The binder covered a surface of an ArsR family transcriptional regulator from Thermoprotei that ran from a pair of helices onto neighbouring strands. The helical part displayed proline, leucine, tyrosine and histidine side chains, and several arginines lay around it. Against this surface the binder, a miniprotein of 78 residues, laid a small β-sheet. No design was made or tested in the laboratory, and all structures and effects on binding were computed.

Target sequence: MRVLGKVERLRILALLRRRPMYVSEIARMLGMPYPLVHLHLKAMERVGLVESRYEMVTGARPHVRRYYRARDFRIVITPDLIARLAGGEGGEG

Starting binder: MSEIERLLEEYRRRGFFIATEVERLPSGRKRYDIAVSPFVYTEEARRRIRELLRELERRYRVVERFEEDGNVVVTLIE

Predicted structure:
Amino acid sequence: MRVLGKVERLRILALLRRRPMYVSEIARMLGMPYPLVHLHLKAMERVGLVESRYEMVTGARPHVRRYYRARDFRIVITPDLIARLAGGEGGEG
Amino acid sequence: MSEIERLLEEYRRRGFFIATEVERLPSGRKRYDIAVSPFVYTEEARRRIRELLRELERRYRVVERFEEDGNVVVTLIE
């Protein structure tokens, strides 16, 4: 129940493991509002799970877009982690 | 409630998802990170988002601005 925010971050990370993506693309693929995806990506960027890059999109309306990619990281799945995710989310530490 | 939060709340009531983060800078000023998307992607929604951007740019120092498929992210100070 309180795991919903973590599930959304894991879903985003799963997509980014496959390839870099734009924020709007992630939002579309997961059916999540763009602002919510943006907040998750910013939080994950702060702790080094993802990184952003800027891209100039050329054409009729030149503009700058931001895309994200998963950084190299390692997550260790332990019985303690599983117990925290199932019942006590605030204890990831 | 700050002037910027009041403006954003007006837009929320009019059919926009808006997420904000606020960071206090060493100078004491606030840095806002604002993401906006419409519930429904229409020309009217696009015009309203541009209107919001124009108001923010007139009143605050906009540090960054990104547009993507009808969505916008703005970073501004105070």

At the start, the binder's first two strands lay over the target's P35, H38 and L39, while its third and fourth reached S24, Y34 and the target's own strands. Each design altered the current lead, the best binder up to that point, and was compared with it.

Following D33A and A35Q, the target was predicted to be bound far more weakly than by the starting binder. Both positions lay on the binder's second strand, where D33 had hydrogen-bonded to the target's H38 and A35 had rested against P35 and H38. The variant could not be placed reliably on the target. A lost hydrogen bond and crowding by glutamine were both plausible causes, and the design did not separate them.

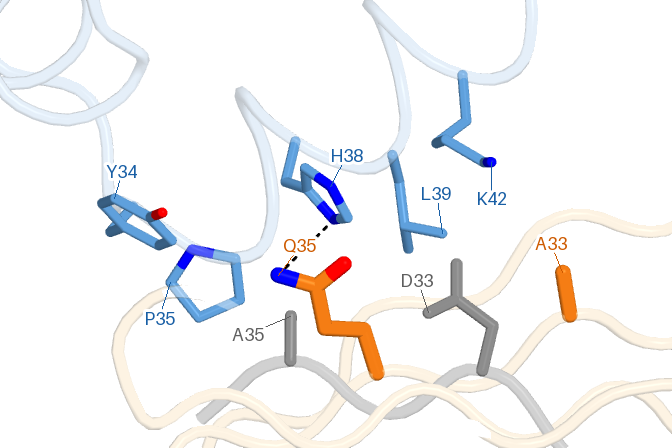
D33A and A35Q near the target's P35 and H38, with old side chains in gray, new ones in orange and target residues in blue. Only one of the repeated predictions is pictured each time, with dashes for its possible hydrogen bonds; the text counts only contacts that most of the models share.

According to the prediction, the variant with A19L and E68D bound better than the starting binder. On the first strand, leucine kept alanine's contacts with the target's P35 and L39 and also reached L36. On the third, the shorter aspartate still hydrogen-bonded to the target's S24, gave up a hydrogen bond to Y34, and gained one to the V23 backbone along with a salt bridge to R65. Next door, the binder's E67 formed a backbone hydrogen bond with the target's V64, as though the strands had drawn together. Both changes were carried forward in the new current lead.

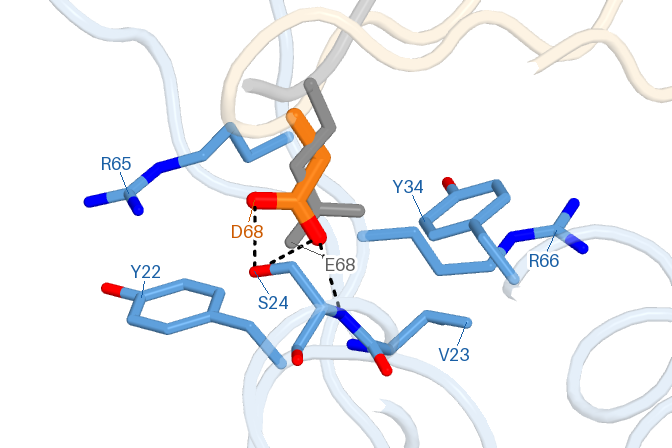
E68D beside the target's V23, S24, Y34 and R65.

When F17R was put into the binder, predicted affinity fell steeply. The first-strand phenylalanine had covered the target's P33 and P35, whereas arginine touched only P33, and the binder's D68 lost its hydrogen bond to the V23 backbone. Proline rings pair well with aromatic faces, and a flexible, charged chain was probably a poor substitute.

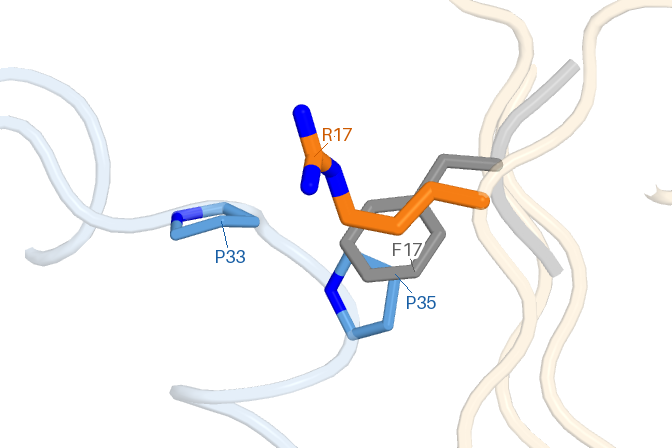
F17R with the target's P33 and P35.

With L19I and A35M, the modelled association seemed to deteriorate greatly. Isoleucine touched the same target residues as leucine, and methionine extended alanine's contacts to L39. However, the binder's D33 lost hold of the target's H38, and its E64 lost a salt bridge to the target's R66. Methionine may have propped the surfaces apart, although the branched isoleucine could also have contributed.

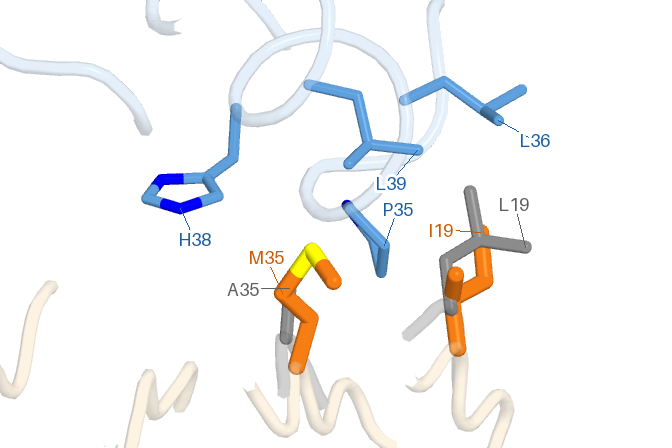
L19I and A35M among the target's P35, L36, H38 and L39.

The single change N71D weakened predicted affinity by a large margin. Asparagine, on the fourth strand, had lain against the target's Y34. The variant settled in a different orientation, with aspartate touching L36 and forming a salt bridge to K6 of the target. Because the two side chains are nearly the same shape, the added charge was the likely cause.

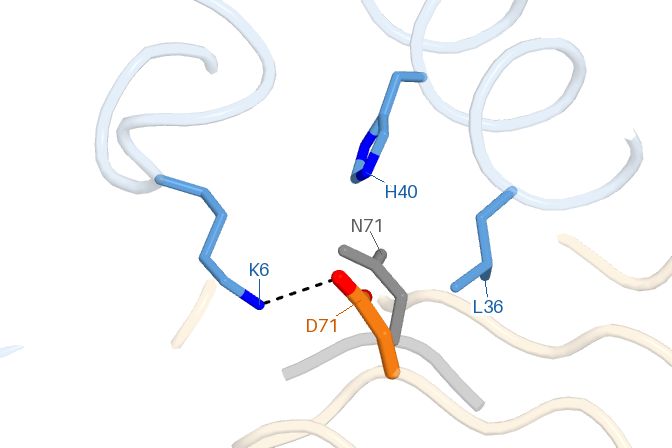
N71D with the target's K6, L36 and H40, the old binder laid onto the new pose.

The pair D33Y and N71I tended to worsen computed binding severely, and no dependable arrangement of the complex emerged. In the current lead, the binder's D33 had both a hydrogen bond to the target's H38 and a salt bridge to K42, and tyrosine offered no charge for the latter. Isoleucine replaced the polar amide beside the target's Y34. Either substitution might have been responsible.

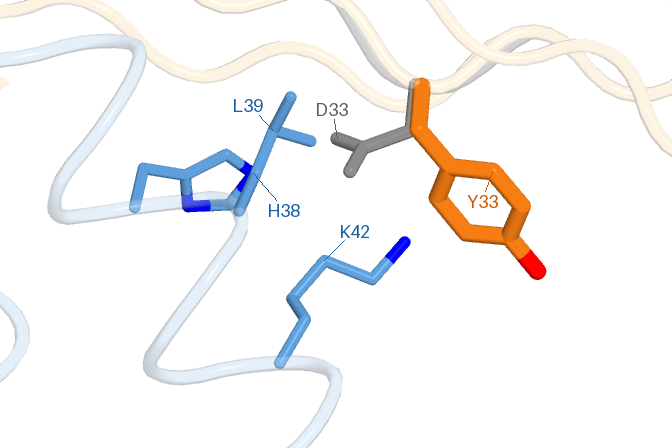
D33Y near the target's H38, L39 and K42, the variant laid onto the earlier design's pose.

Following L19W and E67T, the target was expected to be bound much less well than by the current lead. The binder shifted to another orientation, in which tryptophan met the target's P33 and L36 but left P35 and L39. Threonine made no lasting contact, whereas E67 had formed a salt bridge to the target's R61, touched H63 and bonded to the V64 backbone. An oversized ring, a weakened strand edge or both could have dislodged the sheet.

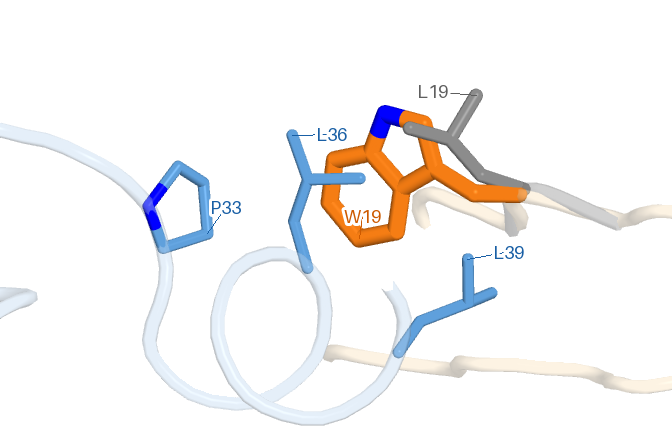
L19W with the target's P33, L36 and L39, the old binder laid onto the new pose.

According to the prediction, the F66N variant bound about as well as the current lead. The third-strand phenylalanine had lain against the target's Y54, V64 and R66, of which asparagine retained only V64. Meanwhile the binder's E64 came against Y54 and its D69 paired with the target's R65. The ring appeared dispensable, perhaps because its neighbours compensated, but the change was not kept.

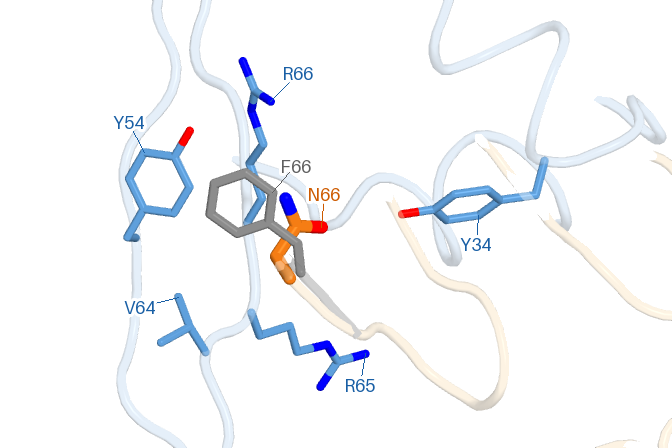
F66N near the target's Y54, V64 and R66.

When D68Y was introduced, predicted affinity dropped sharply, and the binder no longer had a well-defined position. Aspartate had tied together the target's V23 backbone, S24 and R65. A large, neutral ring could not form the salt bridge and probably did not fit where the compact carboxylate had accepted its hydrogen bonds.

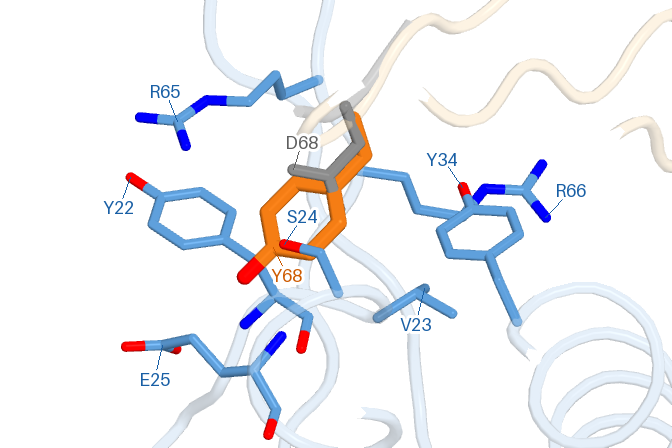
D68Y near the target's V23, S24 and R65, the variant laid onto the earlier design's pose.

With D68E and N71D, the computed association seemed to deteriorate drastically, leaving no trustworthy model of the complex. Glutamate had been compatible with a defined interface in the starting binder, whereas N71D had already been damaging alone. Suspicion therefore fell mainly on the new charge beside the target's Y34, though the longer acid may also have disturbed the bonds to V23 and R65.

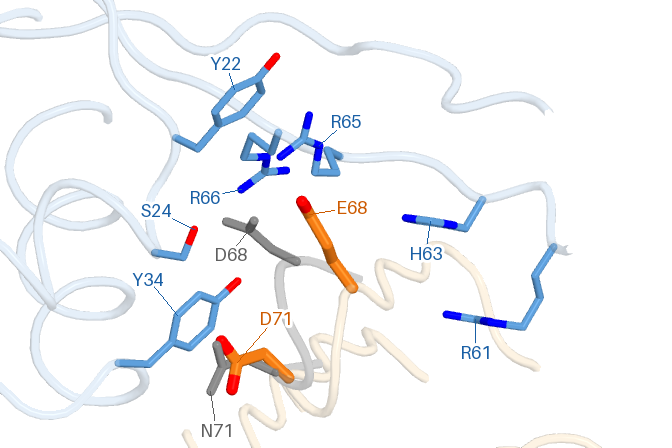
D68E and N71D near the target's S24, Y34 and R65, the variant laid onto the earlier design's pose.

The change F17Q greatly weakened predicted affinity. Glutamine still touched the target's P33 and P35, so the contacts at that position did not explain the loss. A polar amide presumably covered the prolines less effectively than a flat hydrocarbon ring. Elsewhere, the binder's R46 came close to the like-charged R61 of the target.

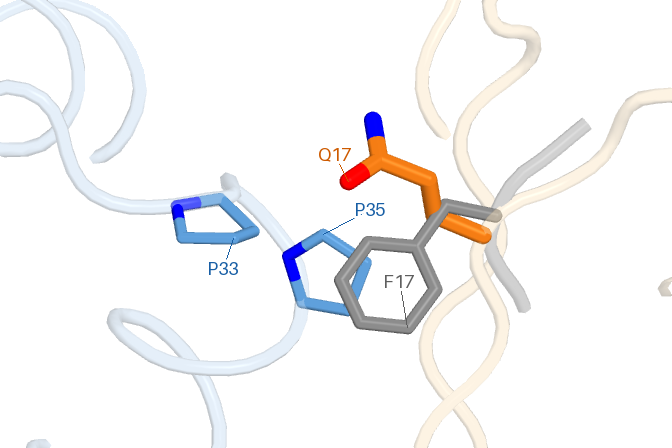
F17Q against the target's P33 and P35.

The combination of D33P and R65G tended to make modelled binding far worse. Proline lost aspartate's bond to the target's H38 and only grazed K42, and the binder's E21 slipped off L39. The binder's position 65 merely brushed the target's V64 before and after. Proline and glycine both tend to destabilize strands, so damage to the sheet may have compounded the lost polar contacts.

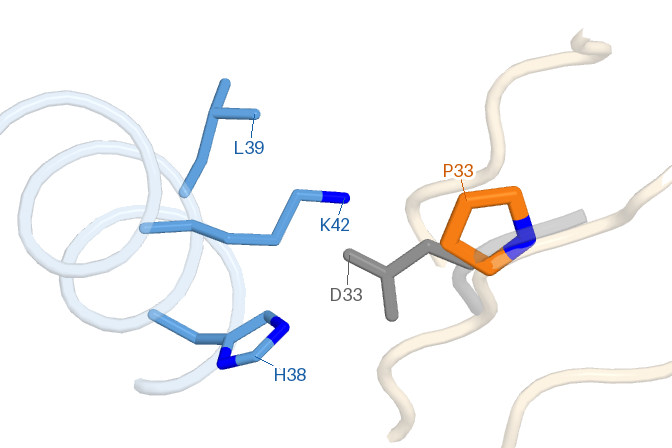
D33P beside the target's H38, L39 and K42.

Following L19A and F66Y, the target was predicted to be bound about as well as by the current lead. Alanine gave up the target's L36, while tyrosine kept the phenylalanine's contacts and added a hydrogen bond to the target's R66. Either these effects offset each other, or leucine mattered little and the earlier gain had come mostly from E68D. Neither change was retained.

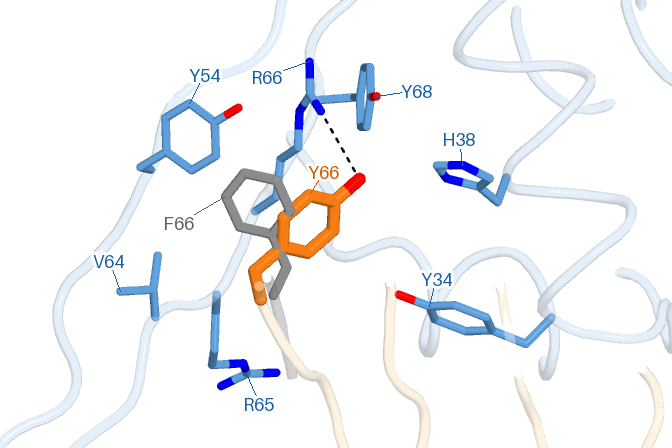
F66Y near the target's Y54, V64 and R66.

According to the prediction, the variant with D68Q and D69N bound far worse than the current lead, and its placement was uncertain. The binder's D68 and the adjoining loop residue D69 had both hydrogen-bonded to the target's S24. Amides can still form such bonds, but the pair removed negative charge near the target's R65, and glutamine may have been too long for the site.

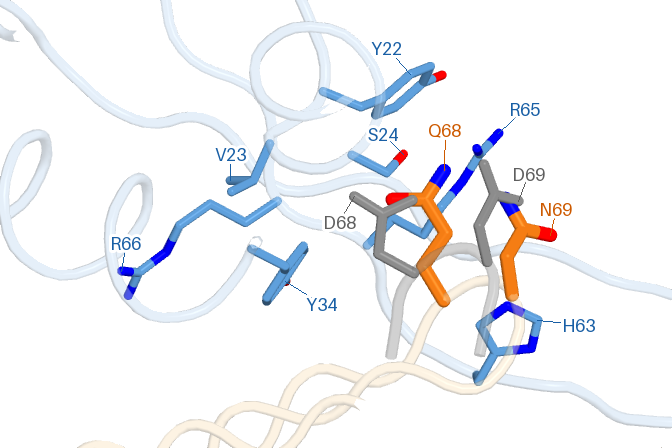
D68Q and D69N near the target's V23, S24 and R65, the variant laid onto the earlier design's pose.

When F17I was placed in the binder, expected affinity fell a long way. Isoleucine kept the target's P35 but missed P33, and the binder's D69 came away from S24. Taken with the arginine and glutamine variants, this suggested that hydrophobicity alone was insufficient and that the breadth of the aromatic ring mattered.

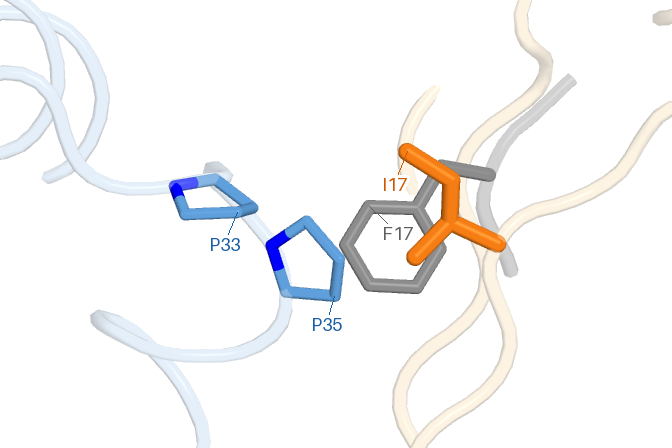
F17I with the target's P33 and P35.

With A35Y, the predicted association seemed to deteriorate markedly. Tyrosine added contact with the target's L39 and a hydrogen bond to K42. Yet, as in the methionine variant, the binder's D33 lost the target's H38 and its E64 lost the salt bridge to R66. Here the change stood alone, which strengthened the inference that bulk at this position displaced more valuable interactions than it created.

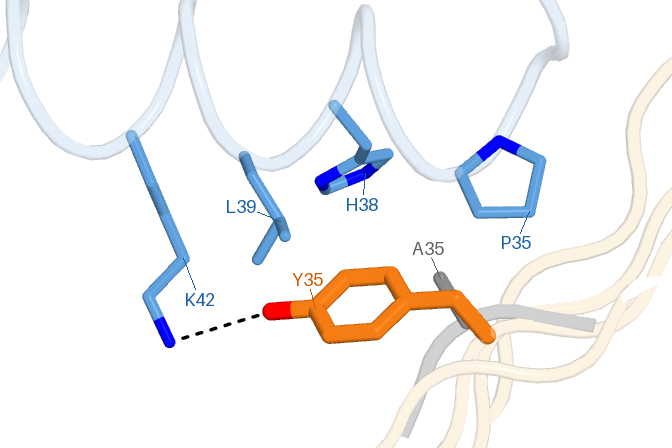
A35Y among the target's P35, H38, L39 and K42.

The change V73D improved predicted affinity. Valine, on the fourth strand, had made nonpolar contact with the target's Y34 and H38. Aspartate stayed against H38, hydrogen-bonded to Y34 and formed a salt bridge with the target's R66. The binder's D69 let go of S24, but supplying partners for a hydroxyl and a guanidinium group apparently outweighed that loss. This design became the current lead.

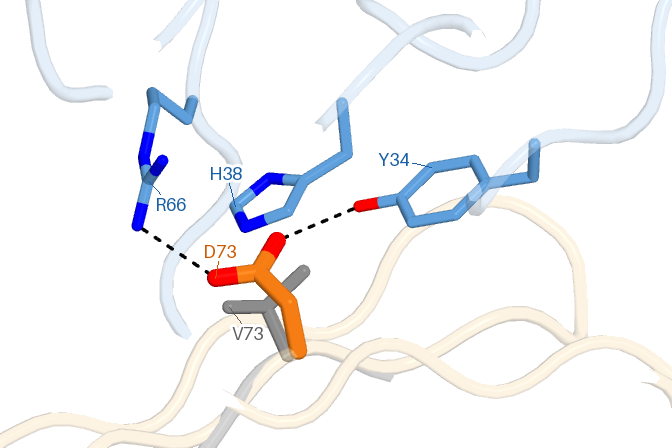
V73D with the target's Y34, H38 and R66.

N71D, made in this new background, tended to worsen computed binding greatly. Aspartate lay against the target's Y34 just as asparagine had, so the contacts offered no explanation. Unlike D73, it had no positive partner, and it may have been repelled by the binder's nearby acids or costly to strip of water.

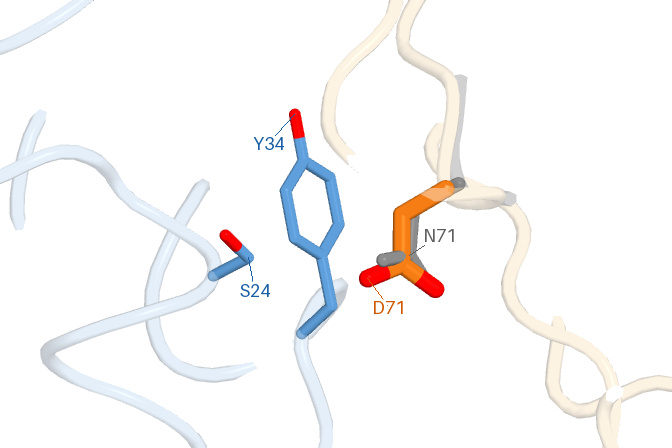
N71D near the target's S24 and Y34.

Following F66V and D68N, the target was predicted to be bound less well than by the current lead. Valine preserved the phenylalanine's contacts and also touched the target's R65. Asparagine hydrogen-bonded to the target's Y34 but lost V23, S24 and the salt bridge to R65, while the binder's D69 traded a salt bridge with R28 for a hydrogen bond to S24. Since position 66 had tolerated other residues, the missing carboxylate was the likelier cause.

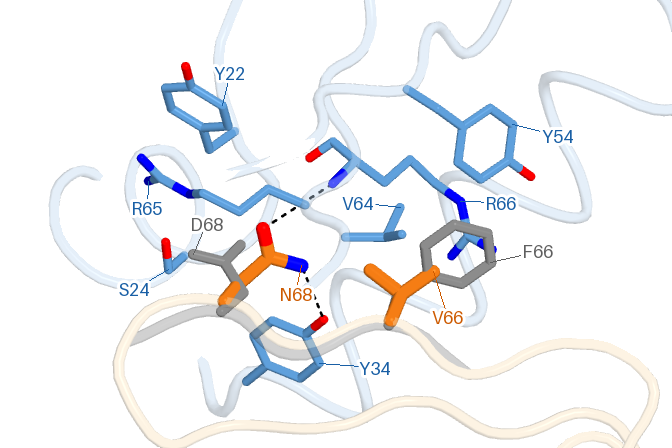
F66V and D68N among the target's S24, Y34, Y54, R65 and R66.

The best design overall carried A19L, E68D and V73D. It was predicted to bind far better than the starting binder, and its interface was modelled with confidence.

Final binder: MSEIERLLEEYRRRGFFILTEVERLPSGRKRYDIAVSPFVYTEEARRRIRELLRELERRYRVVERFEDDGNVDVTLIE

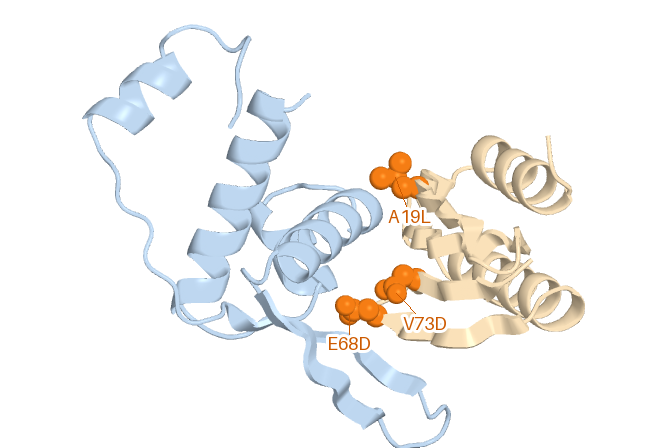
The whole final complex, with the target in pale blue, the binder in pale orange and the side chains that differ from the start as orange spheres.

Against this target, the predictions favored short acids placed where they met both hydrogen-bond donors and a positive charge. The binder's D68 served the target's V23 backbone, S24 and R65, and its D73 served Y34 and R66. The best designs also kept D33 against the target's H38 and E67 along its strand at V64, although neither position was changed in isolation. Over the target's prolines, the predictions favored an aromatic ring at binder position 17, a residue as small as alanine at 35, and leucine or perhaps alanine at 19. Position 66 was comparatively forgiving.

The predictions disfavored bulk at binder position 35, the non-aromatic replacements tried at 17, a large or uncharged residue at 68, and negative charge at 71, where neutral asparagine was preferred. An added acid appeared to help only where the target offered it a partner without forcing the binder to shift.